# Side-chain swaps in a nanobody against Dyadobacter PhnB

Target, the PhnB protein from Dyadobacter: MATRISPYLTFNGNCKQAMQFYKECFGGNLTLETIGDTPFAIEFPHGMHDQVMHAMLTNREFTIMATDFMGSQDFIAANDISIALLFDDQQEIIRCFTKLAAEGKVIYALNDQVNDDLFGVVQDQFDIIWMFNYNIPLAAKHSA

Starting nanobody: EVQLVESGGGLVQAGGSLRLSCVASGIILRYLLLAWYRQPPGNERDWVATIFRRFIVDADSVKGRFTVSRDNAKNTLYLQMNSLEPEDTATYYCWDADDKIWGQGTLVTVSS

Co-folded model of the target and the binder:
């Protein structure tokens, strides 16, 4: 078993909404555990019980994990990390780009790089930055 | 100034058809990523279909019933809606991702 890397996203109270949105975009199985679901719920104000302690979205290709809870640390959003989505299906990159862009900010509009290769960048409505890339297979370029 | 104006909504019986139009001014639609969204009463906007250059992608919920198209000469995006169901009742919006422009919306009501 090799070491693996997965995104672990931190949200400021909207992790459930964000992860449900990503399930709609990418498909898969979403599991959520809120503070209210834990044995420690009584130790937190009632208004915090809907905050997500741990969430995991898993599909055939990848896993995304997330939380609303980073202990006592203040939430600070940053722009120095983005998640690259490497597509092998033109319809899927267009579908996912459309869905992630609609309530977000298009940083680079989806465009042809060379021939039918596609590239774009979106900051979504939850401030996560996604880079979209599709490279047309060499065999498909020759079969026209 | 860039504007998108939807039209063609209205009241229709289940099983019926409507064709929505989205007329653009101030931009040329041909090369843009364009989408139709719909917002059912009391709900969030749902993606319906996207056209980008030669590519067309539609949501599973409308596949086979709705067809998106673009008339470059009229600078107009269309949504042909067939076999309408009450669940299709919503305000329909066109969206230009490149310019981040939404239209005003056109209401479609499908009665039983």
């Amino acid at each position: 078993m090799a070491t693996r890397i997965s995104p672990y996203l931190t949200f400021n109270g909207n992790c459930k909404q964000a992860m449900q949105f990503y399930k709609e975009c990418f498909g898969g199985n979403l599991t959520l555990e809120t503070i209210g679901d834990t044995p420690f719920a009584i130790e937190f104000p009632h208004g915090m019980h809907d905050q997500v302690m741990h969430a995991m979205l898993t599909n055939r290709e990848f896993t995304i994990m997330a939380t609303d809870f980073m202990g006592s640390q203040d939430f600070i959003a940053a722009n120095d990390i983005s998640i690259a989505l490497l597509f092998d299906d033109q319809q899927e990159i267009i579908r996912c780009f459309t869905k992630l862009a609609a309530e977000g900010k298009v940083i680079y509009a989806l465009n042809d790089q060379v021939n039918d290769d596609l590239f774009g960048v979106v900051q979504d409505q939850f401030d996560i930055i996604w880079m979209f890339n599709y490279n047309i297979p060499l065999a498909a370029k020759h079969s026209a | 100034e860039v504007q998108l104006v939807e039209s063609g909504g209205g009241l229709v019986q289940a099983g019926g058809s409507l064709r929505l139009s989205c007329v653009a001014s101030g931009i040329i639609l041909r090369y843009l990523l364009l989408a139709w969204y719909r917002q059912p009463p009391g709900n969030e906007r749902d993606w319906v279909a996207t056209i980008f250059r030669r590519f067309i992608v539609d949501a599973d919920s409308v596949k086979g019933r709705f067809t998106v198209s673009r008339d470059n000469a009229k600078n107009t995006l269309y949504l042909q809606m067939n076999s309408l169901e009450p669940e299709d009742t919503a305000t329909y919006y066109c969206w230009d991702a490149d310019d981040k422009i939404w239209g005003q919306g056109t209401l479609v009501t499908v009665s039983s």

The site spans the target's helix from Gln90 to Ala102 and the following loops and strands, including acidic Asp112 and Asp116. Numbering is sequential along each chain, and all swaps are in the nanobody. Structures and binding effects alike are computed, with none tested experimentally. Each round modifies the baseline, the best design so far.

## Round 1

Q: Does the p.Arg54Lys + p.Phe55Leu variant hold the target as well as before?

A: No, it is predicted to hold far less well. In CDR2, Arg54 forms a salt bridge with target Asp116, and Phe55 rests on target Gln90 and Ile94. The swaps preserve charge and hydrophobicity, yet yield no reliable pose to explain the loss.

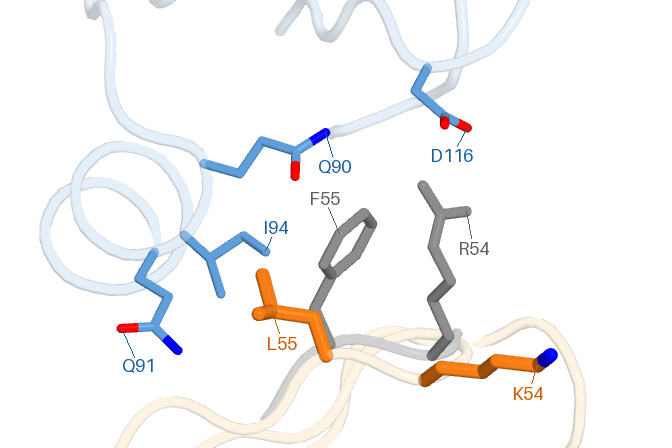
Overlaid on the baseline pose, p.Arg54Lys + p.Phe55Leu (old side chains gray, new orange) appears beside target Gln90, Ile94 and Asp116 (blue). Only one of the repeated predictions is pictured each time, with dashes for its possible hydrogen bonds; only those that persist from model to model count as bonds in the text.

## Round 2

Q: With p.Arg53Tyr + p.Phe55Leu, is binding tightened or loosened?

A: Greatly loosened, by prediction. Tyrosine cannot reproduce Arg53's salt bridge to target Asp112, and leucine again replaces the ring against the helix. The placement is uncertain, and either swap could be responsible.

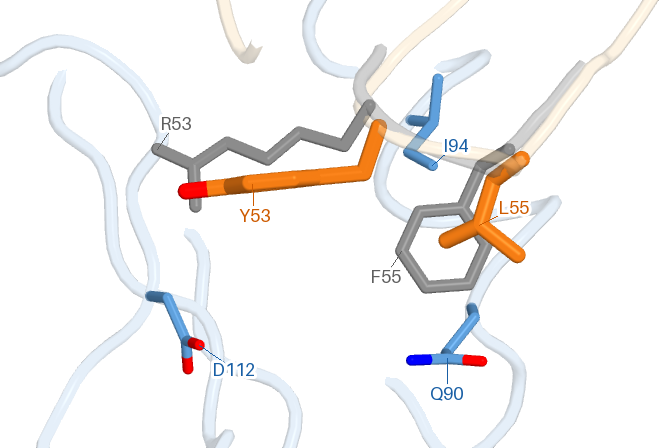
The swaps p.Arg53Tyr + p.Phe55Leu are shown with target Gln90, Ile94 and Asp112.

## Round 3

Q: Does p.Ala97Leu + p.Lys100Thr favour binding or disfavour it?

A: The model strongly disfavours it. In CDR3, Ala97 grazes target Val106, while Lys100 lies against target Lys105 and Val106. Leucine adds bulk and threonine shortens the reach, but no dependable pose shows which matters.

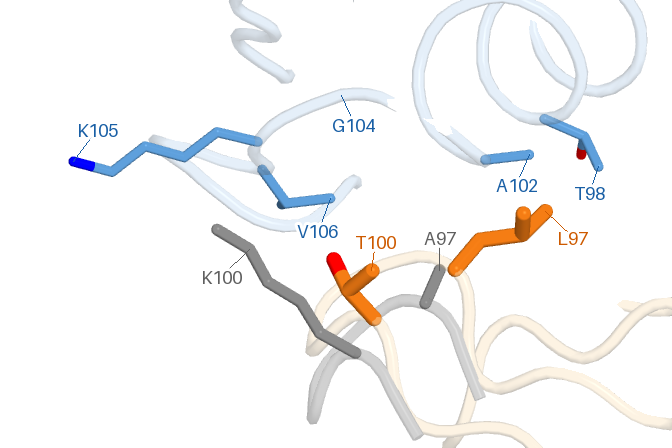
An overlay on the baseline pose shows p.Ala97Leu + p.Lys100Thr near target Lys105 and Val106.

## Round 4

Q: Is p.Ala35Arg + p.Arg53Lys an improvement over the baseline?

A: No, it is a large predicted step backward, with no trustworthy pose. Lysine keeps the charge that pairs with target Asp112. CDR1's Ala35 only brushes target Thr98, and a long, charged arginine may not fit there.

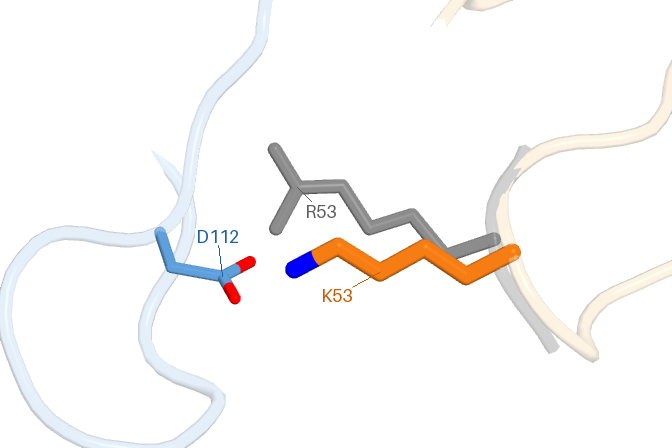
Here p.Arg53Lys is laid onto the baseline pose beside target Asp112.

## Round 5

Q: What is the expected affinity change for p.Phe55Arg + p.Lys100Gln?

A: A large predicted increase, making this the new baseline. Arg55 keeps phenylalanine's packing on target Gln90 and Ile94, reaches target Leu118, and adds a hydrogen bond to Gln90 and a salt bridge to target Asp112. Its long stem and charged tip seem suited to this mixed surface. Gln100 only skims target Ala101, Gly104 and Val106, giving up lysine's closer packing. The contacts point toward Arg55, though neither swap is tested alone.

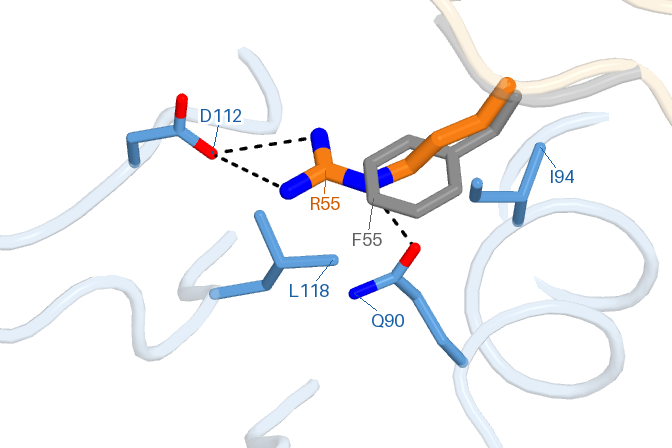
The swap p.Phe55Arg is shown with target Gln90, Ile94, Asp112 and Leu118.

## Round 6

Q: Does the p.Phe52Leu + p.Arg53Asn variant hold the target as well as before?

A: Yes, and the model says better, so both swaps carry forward. In this baseline, Phe52 lies on target Leu110 and Asn111; Leu52 instead spans hydrophobic Ile94 and Leu110. Asn53 trades arginine's salt bridge to target Asp112 and hydrogen bond to Asn111 for a hydrogen bond to Asp112, suggesting charge is dispensable here. Elsewhere, nanobody Trp47 gains contact with target Thr98, Trp95 meets target Val106, and Gln100 hydrogen-bonds to Val106's backbone.

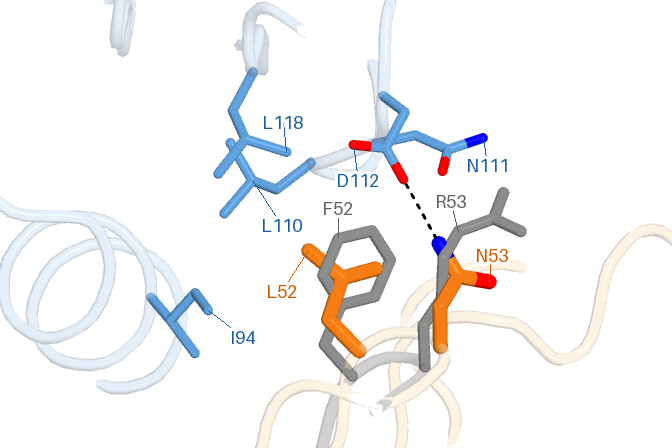
The pair p.Phe52Leu + p.Arg53Asn appears with target Ile94, Leu110, Asn111 and Asp112.

## Round 7

Q: With p.Leu32Ile + p.Leu52Asn, is binding tightened or loosened?

A: Much loosened, by the look of the model. Polar Asn52 merely grazes target Ile94 and Leu110, where leucine sits snugly, suggesting this patch prefers a hydrophobic partner. In CDR1, Ile32 also loses leucine's faint touch on target Asn111.

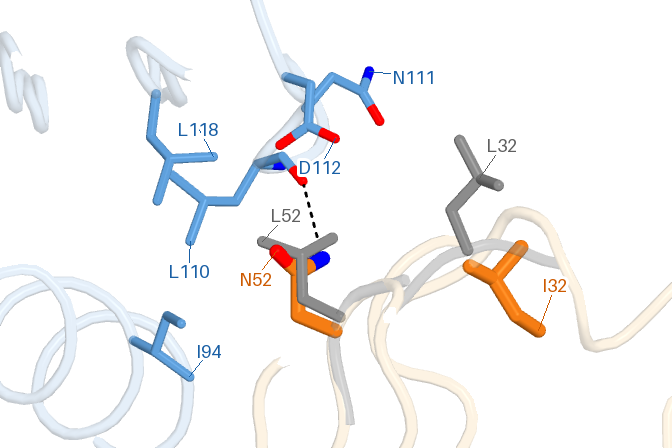
The swaps p.Leu32Ile + p.Leu52Asn are drawn with target Ile94, Leu110 and Asn111.

## Round 8

Q: Does p.Arg30Ile + p.Leu33Phe favour binding or disfavour it?

A: Neither, the prediction suggests, so the baseline stays. In CDR1, Phe33 extends leucine's packing on target Phe97 and Leu110 to Ile94 and Thr98. Ile30 drops arginine's marginal contact with target Asn111, and nanobody Trp95 leaves Thr98. Gains and losses may cancel.

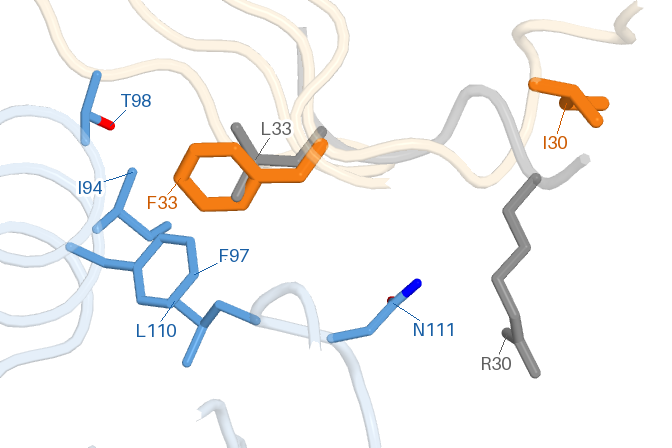
The pair p.Arg30Ile + p.Leu33Phe is shown with target Ile94, Phe97, Thr98, Leu110 and Asn111.

## Round 9

Q: Is p.Thr50Trp + p.Val57Ser an improvement over the baseline?

A: No, predicted binding is far worse, and no convincing pose emerges. In CDR2, Thr50 sits against target Ile94 and hydrogen-bonds to target Thr98, while Val57 covers target Gln91 and Ile94. Tryptophan may crowd the helix, and serine offers less hydrophobic surface.

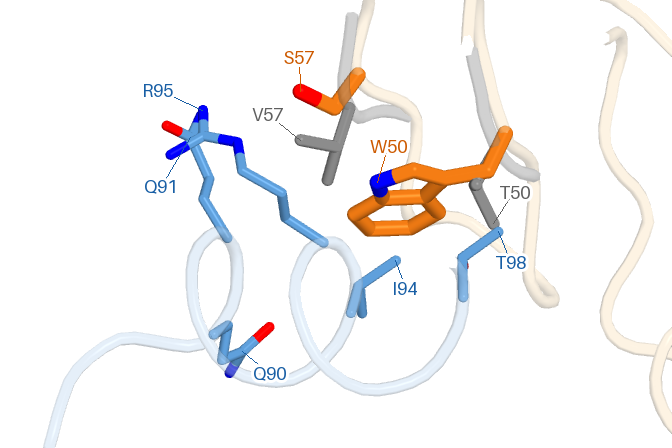
Superimposed on the baseline pose, p.Thr50Trp + p.Val57Ser appears beside target Gln91, Ile94 and Thr98.

## Round 10

Q: What is the expected affinity change for p.Val57Met + p.Asp98Val?

A: A large predicted decrease. Met57 retains valine's contacts and adds target Arg95. In CDR3, Val98 settles on target Ala109, which aspartate only brushes. Nanobody Trp95 loses target Thr98, but the contacts do not explain so steep a fall.

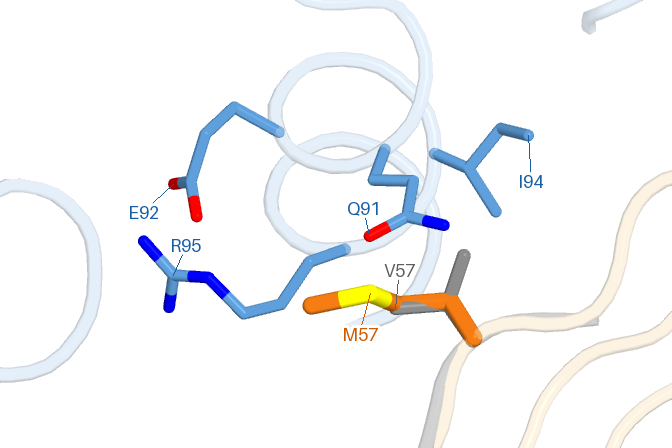
The swap p.Val57Met is drawn with target Gln91, Ile94 and Arg95.

## Round 11

Q: Does the p.Thr50Val + p.Leu52Tyr variant hold the target as well as before?

A: No, its predicted hold is much weaker and its pose unreliable. Valine matches threonine's shape but lacks the hydroxyl that bonds to target Thr98. Tyrosine brings bulk and a polar tip to target Ile94 and Leu110. Either could hurt.

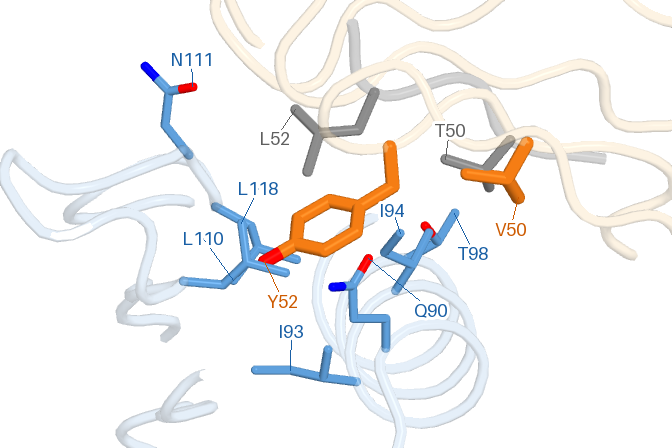
An overlay on the baseline pose shows p.Thr50Val + p.Leu52Tyr with target Ile94, Thr98 and Leu110.

## Round 12

Q: With p.Thr50Gln + p.Gln100Trp, is binding tightened or loosened?

A: Sharply loosened in the model, which finds no secure placement. Glutamine may be too long for threonine's spot against target Ile94 and Thr98. Bulky tryptophan may disrupt Gln100's packing and hydrogen bond at target Val106.

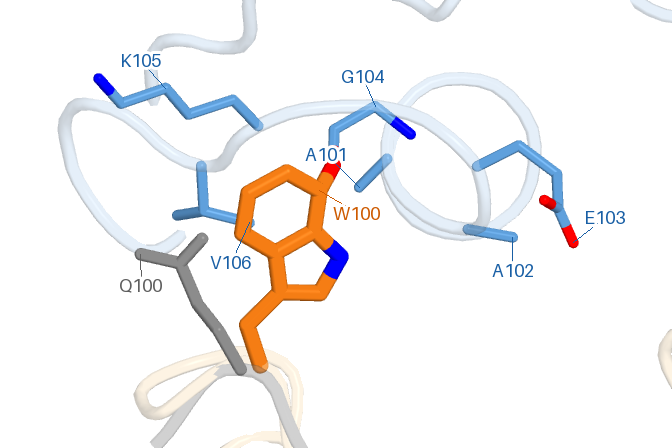
The swap p.Gln100Trp is shown near target Gly104, Lys105 and Val106.

## Round 13

Q: Does p.Thr50Gln + p.Asp58Ser favour binding or disfavour it?

A: It heavily disfavours predicted binding, again without a reliable pose. CDR2's Asp58 makes no lasting target contact, so suspicion falls on losing Thr50's fit against target Ile94 and Thr98, although Asp58 could matter indirectly.

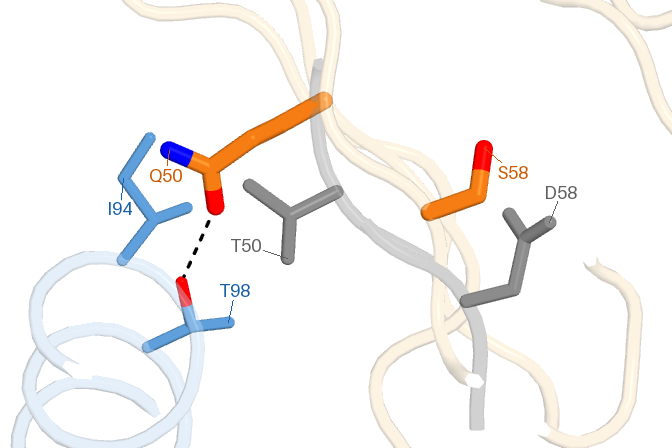
The pair p.Thr50Gln + p.Asp58Ser appears with target Ile94 and Thr98.

## Round 14

Q: Is p.Asn53Val + p.Gln100Met an improvement over the baseline?

A: No, it is a major predicted setback. Val53 loses the hydrogen bond to target Asp112. Met100 lies on target Lys105 and Val106 but loses the bond to Val106's backbone. Nanobody Leu52 also leaves target Leu110, and Trp95 leaves target Thr98. New salt bridges from Arg54 to target Asp112 and Asp116, plus Arg55's bond to Asp116's backbone, apparently cannot compensate.

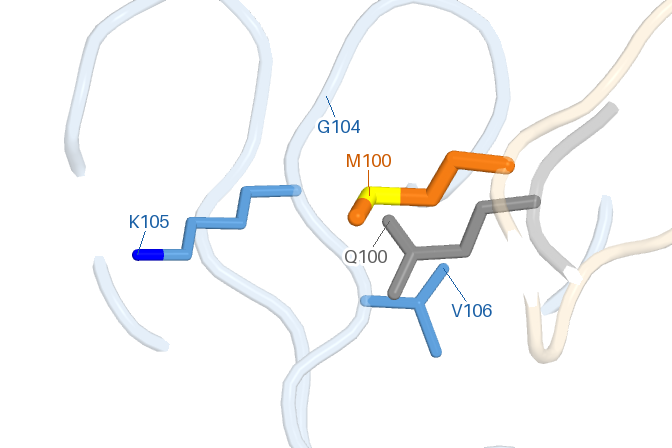
The swap p.Gln100Met is drawn with target Gly104, Lys105 and Val106.

## Round 15

Q: What is the expected affinity change for p.Tyr31Gly + p.Trp95Ile?

A: A predicted increase, and both swaps are kept. CDR1 position 31 has no stable target contact before or after. In CDR3, Trp95 covers target Thr98, Ala101, Ala102 and Val106, whereas Ile95 keeps only Ala102. Nanobody Gln100 now bonds to target Ala101's backbone and rests on Gly104, perhaps using the freed space. Meanwhile, nanobody Leu33 loses target Leu110 and Tyr37 loses target Thr98, so contacts alone do not explain the gain.

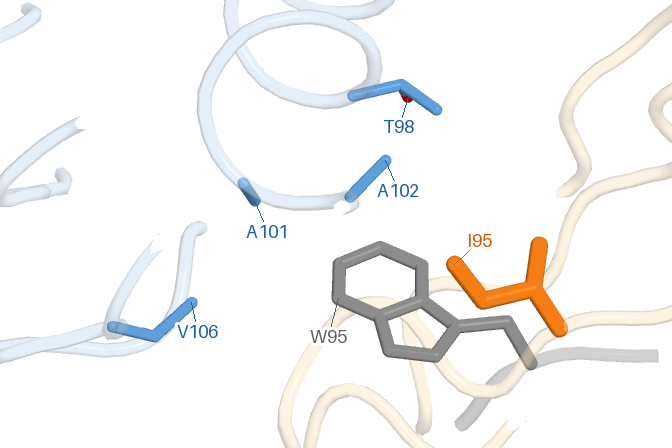
The swap p.Trp95Ile is shown with target Thr98, Ala101, Ala102 and Val106.

## The resulting design

The best design combines p.Tyr31Gly + p.Phe52Leu + p.Arg53Asn + p.Phe55Arg + p.Trp95Ile + p.Lys100Gln. It is predicted to bind far better than the start, with a confidently modelled interface.

Final nanobody: EVQLVESGGGLVQAGGSLRLSCVASGIILRGLLLAWYRQPPGNERDWVATILNRRIVDADSVKGRFTVSRDNAKNTLYLQMNSLEPEDTATYYCIDADDQIWGQGTLVTVSS

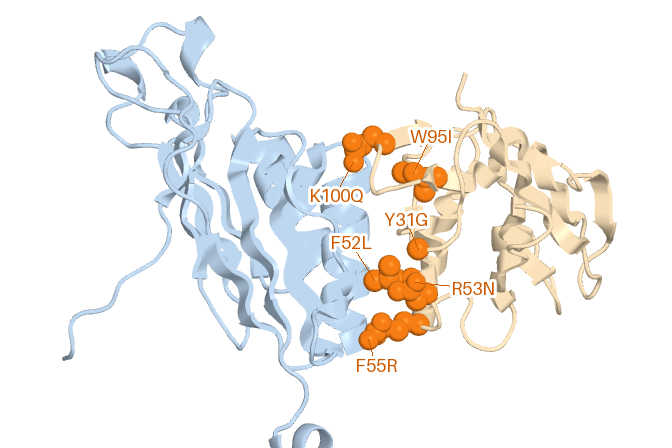
The final complex shows the target in pale blue, the nanobody in pale orange, and changed side chains as orange spheres.

## What this target wants

Along the target's helix, the predictions favor small, hydroxyl-bearing Thr50 against Ile94 and Thr98, compact Val57 against Gln91 and Ile94, and long, positive Arg55 linking Gln90 to Asp112. They favor hydrophobic nanobody residues at 33 and 52, facing target Phe97 and Leu110, and polar ones at 53 and 100, near target Asp112 and the exposed backbone around Ala101. Isoleucine suffices at nanobody position 95.

The framework contributes too: Tyr37 and Trp102 meet target Ala102, Trp47 lies on target Arg95 and Lys99, and Arg45 pairs with target Glu103.

The predictions argue against replacing nanobody Thr50 or Val57, placing asparagine or tyrosine at 52, making 53 or 100 hydrophobic, or adding contacts for their own sake. Because every swap comes with a partner, these preferences remain inferences.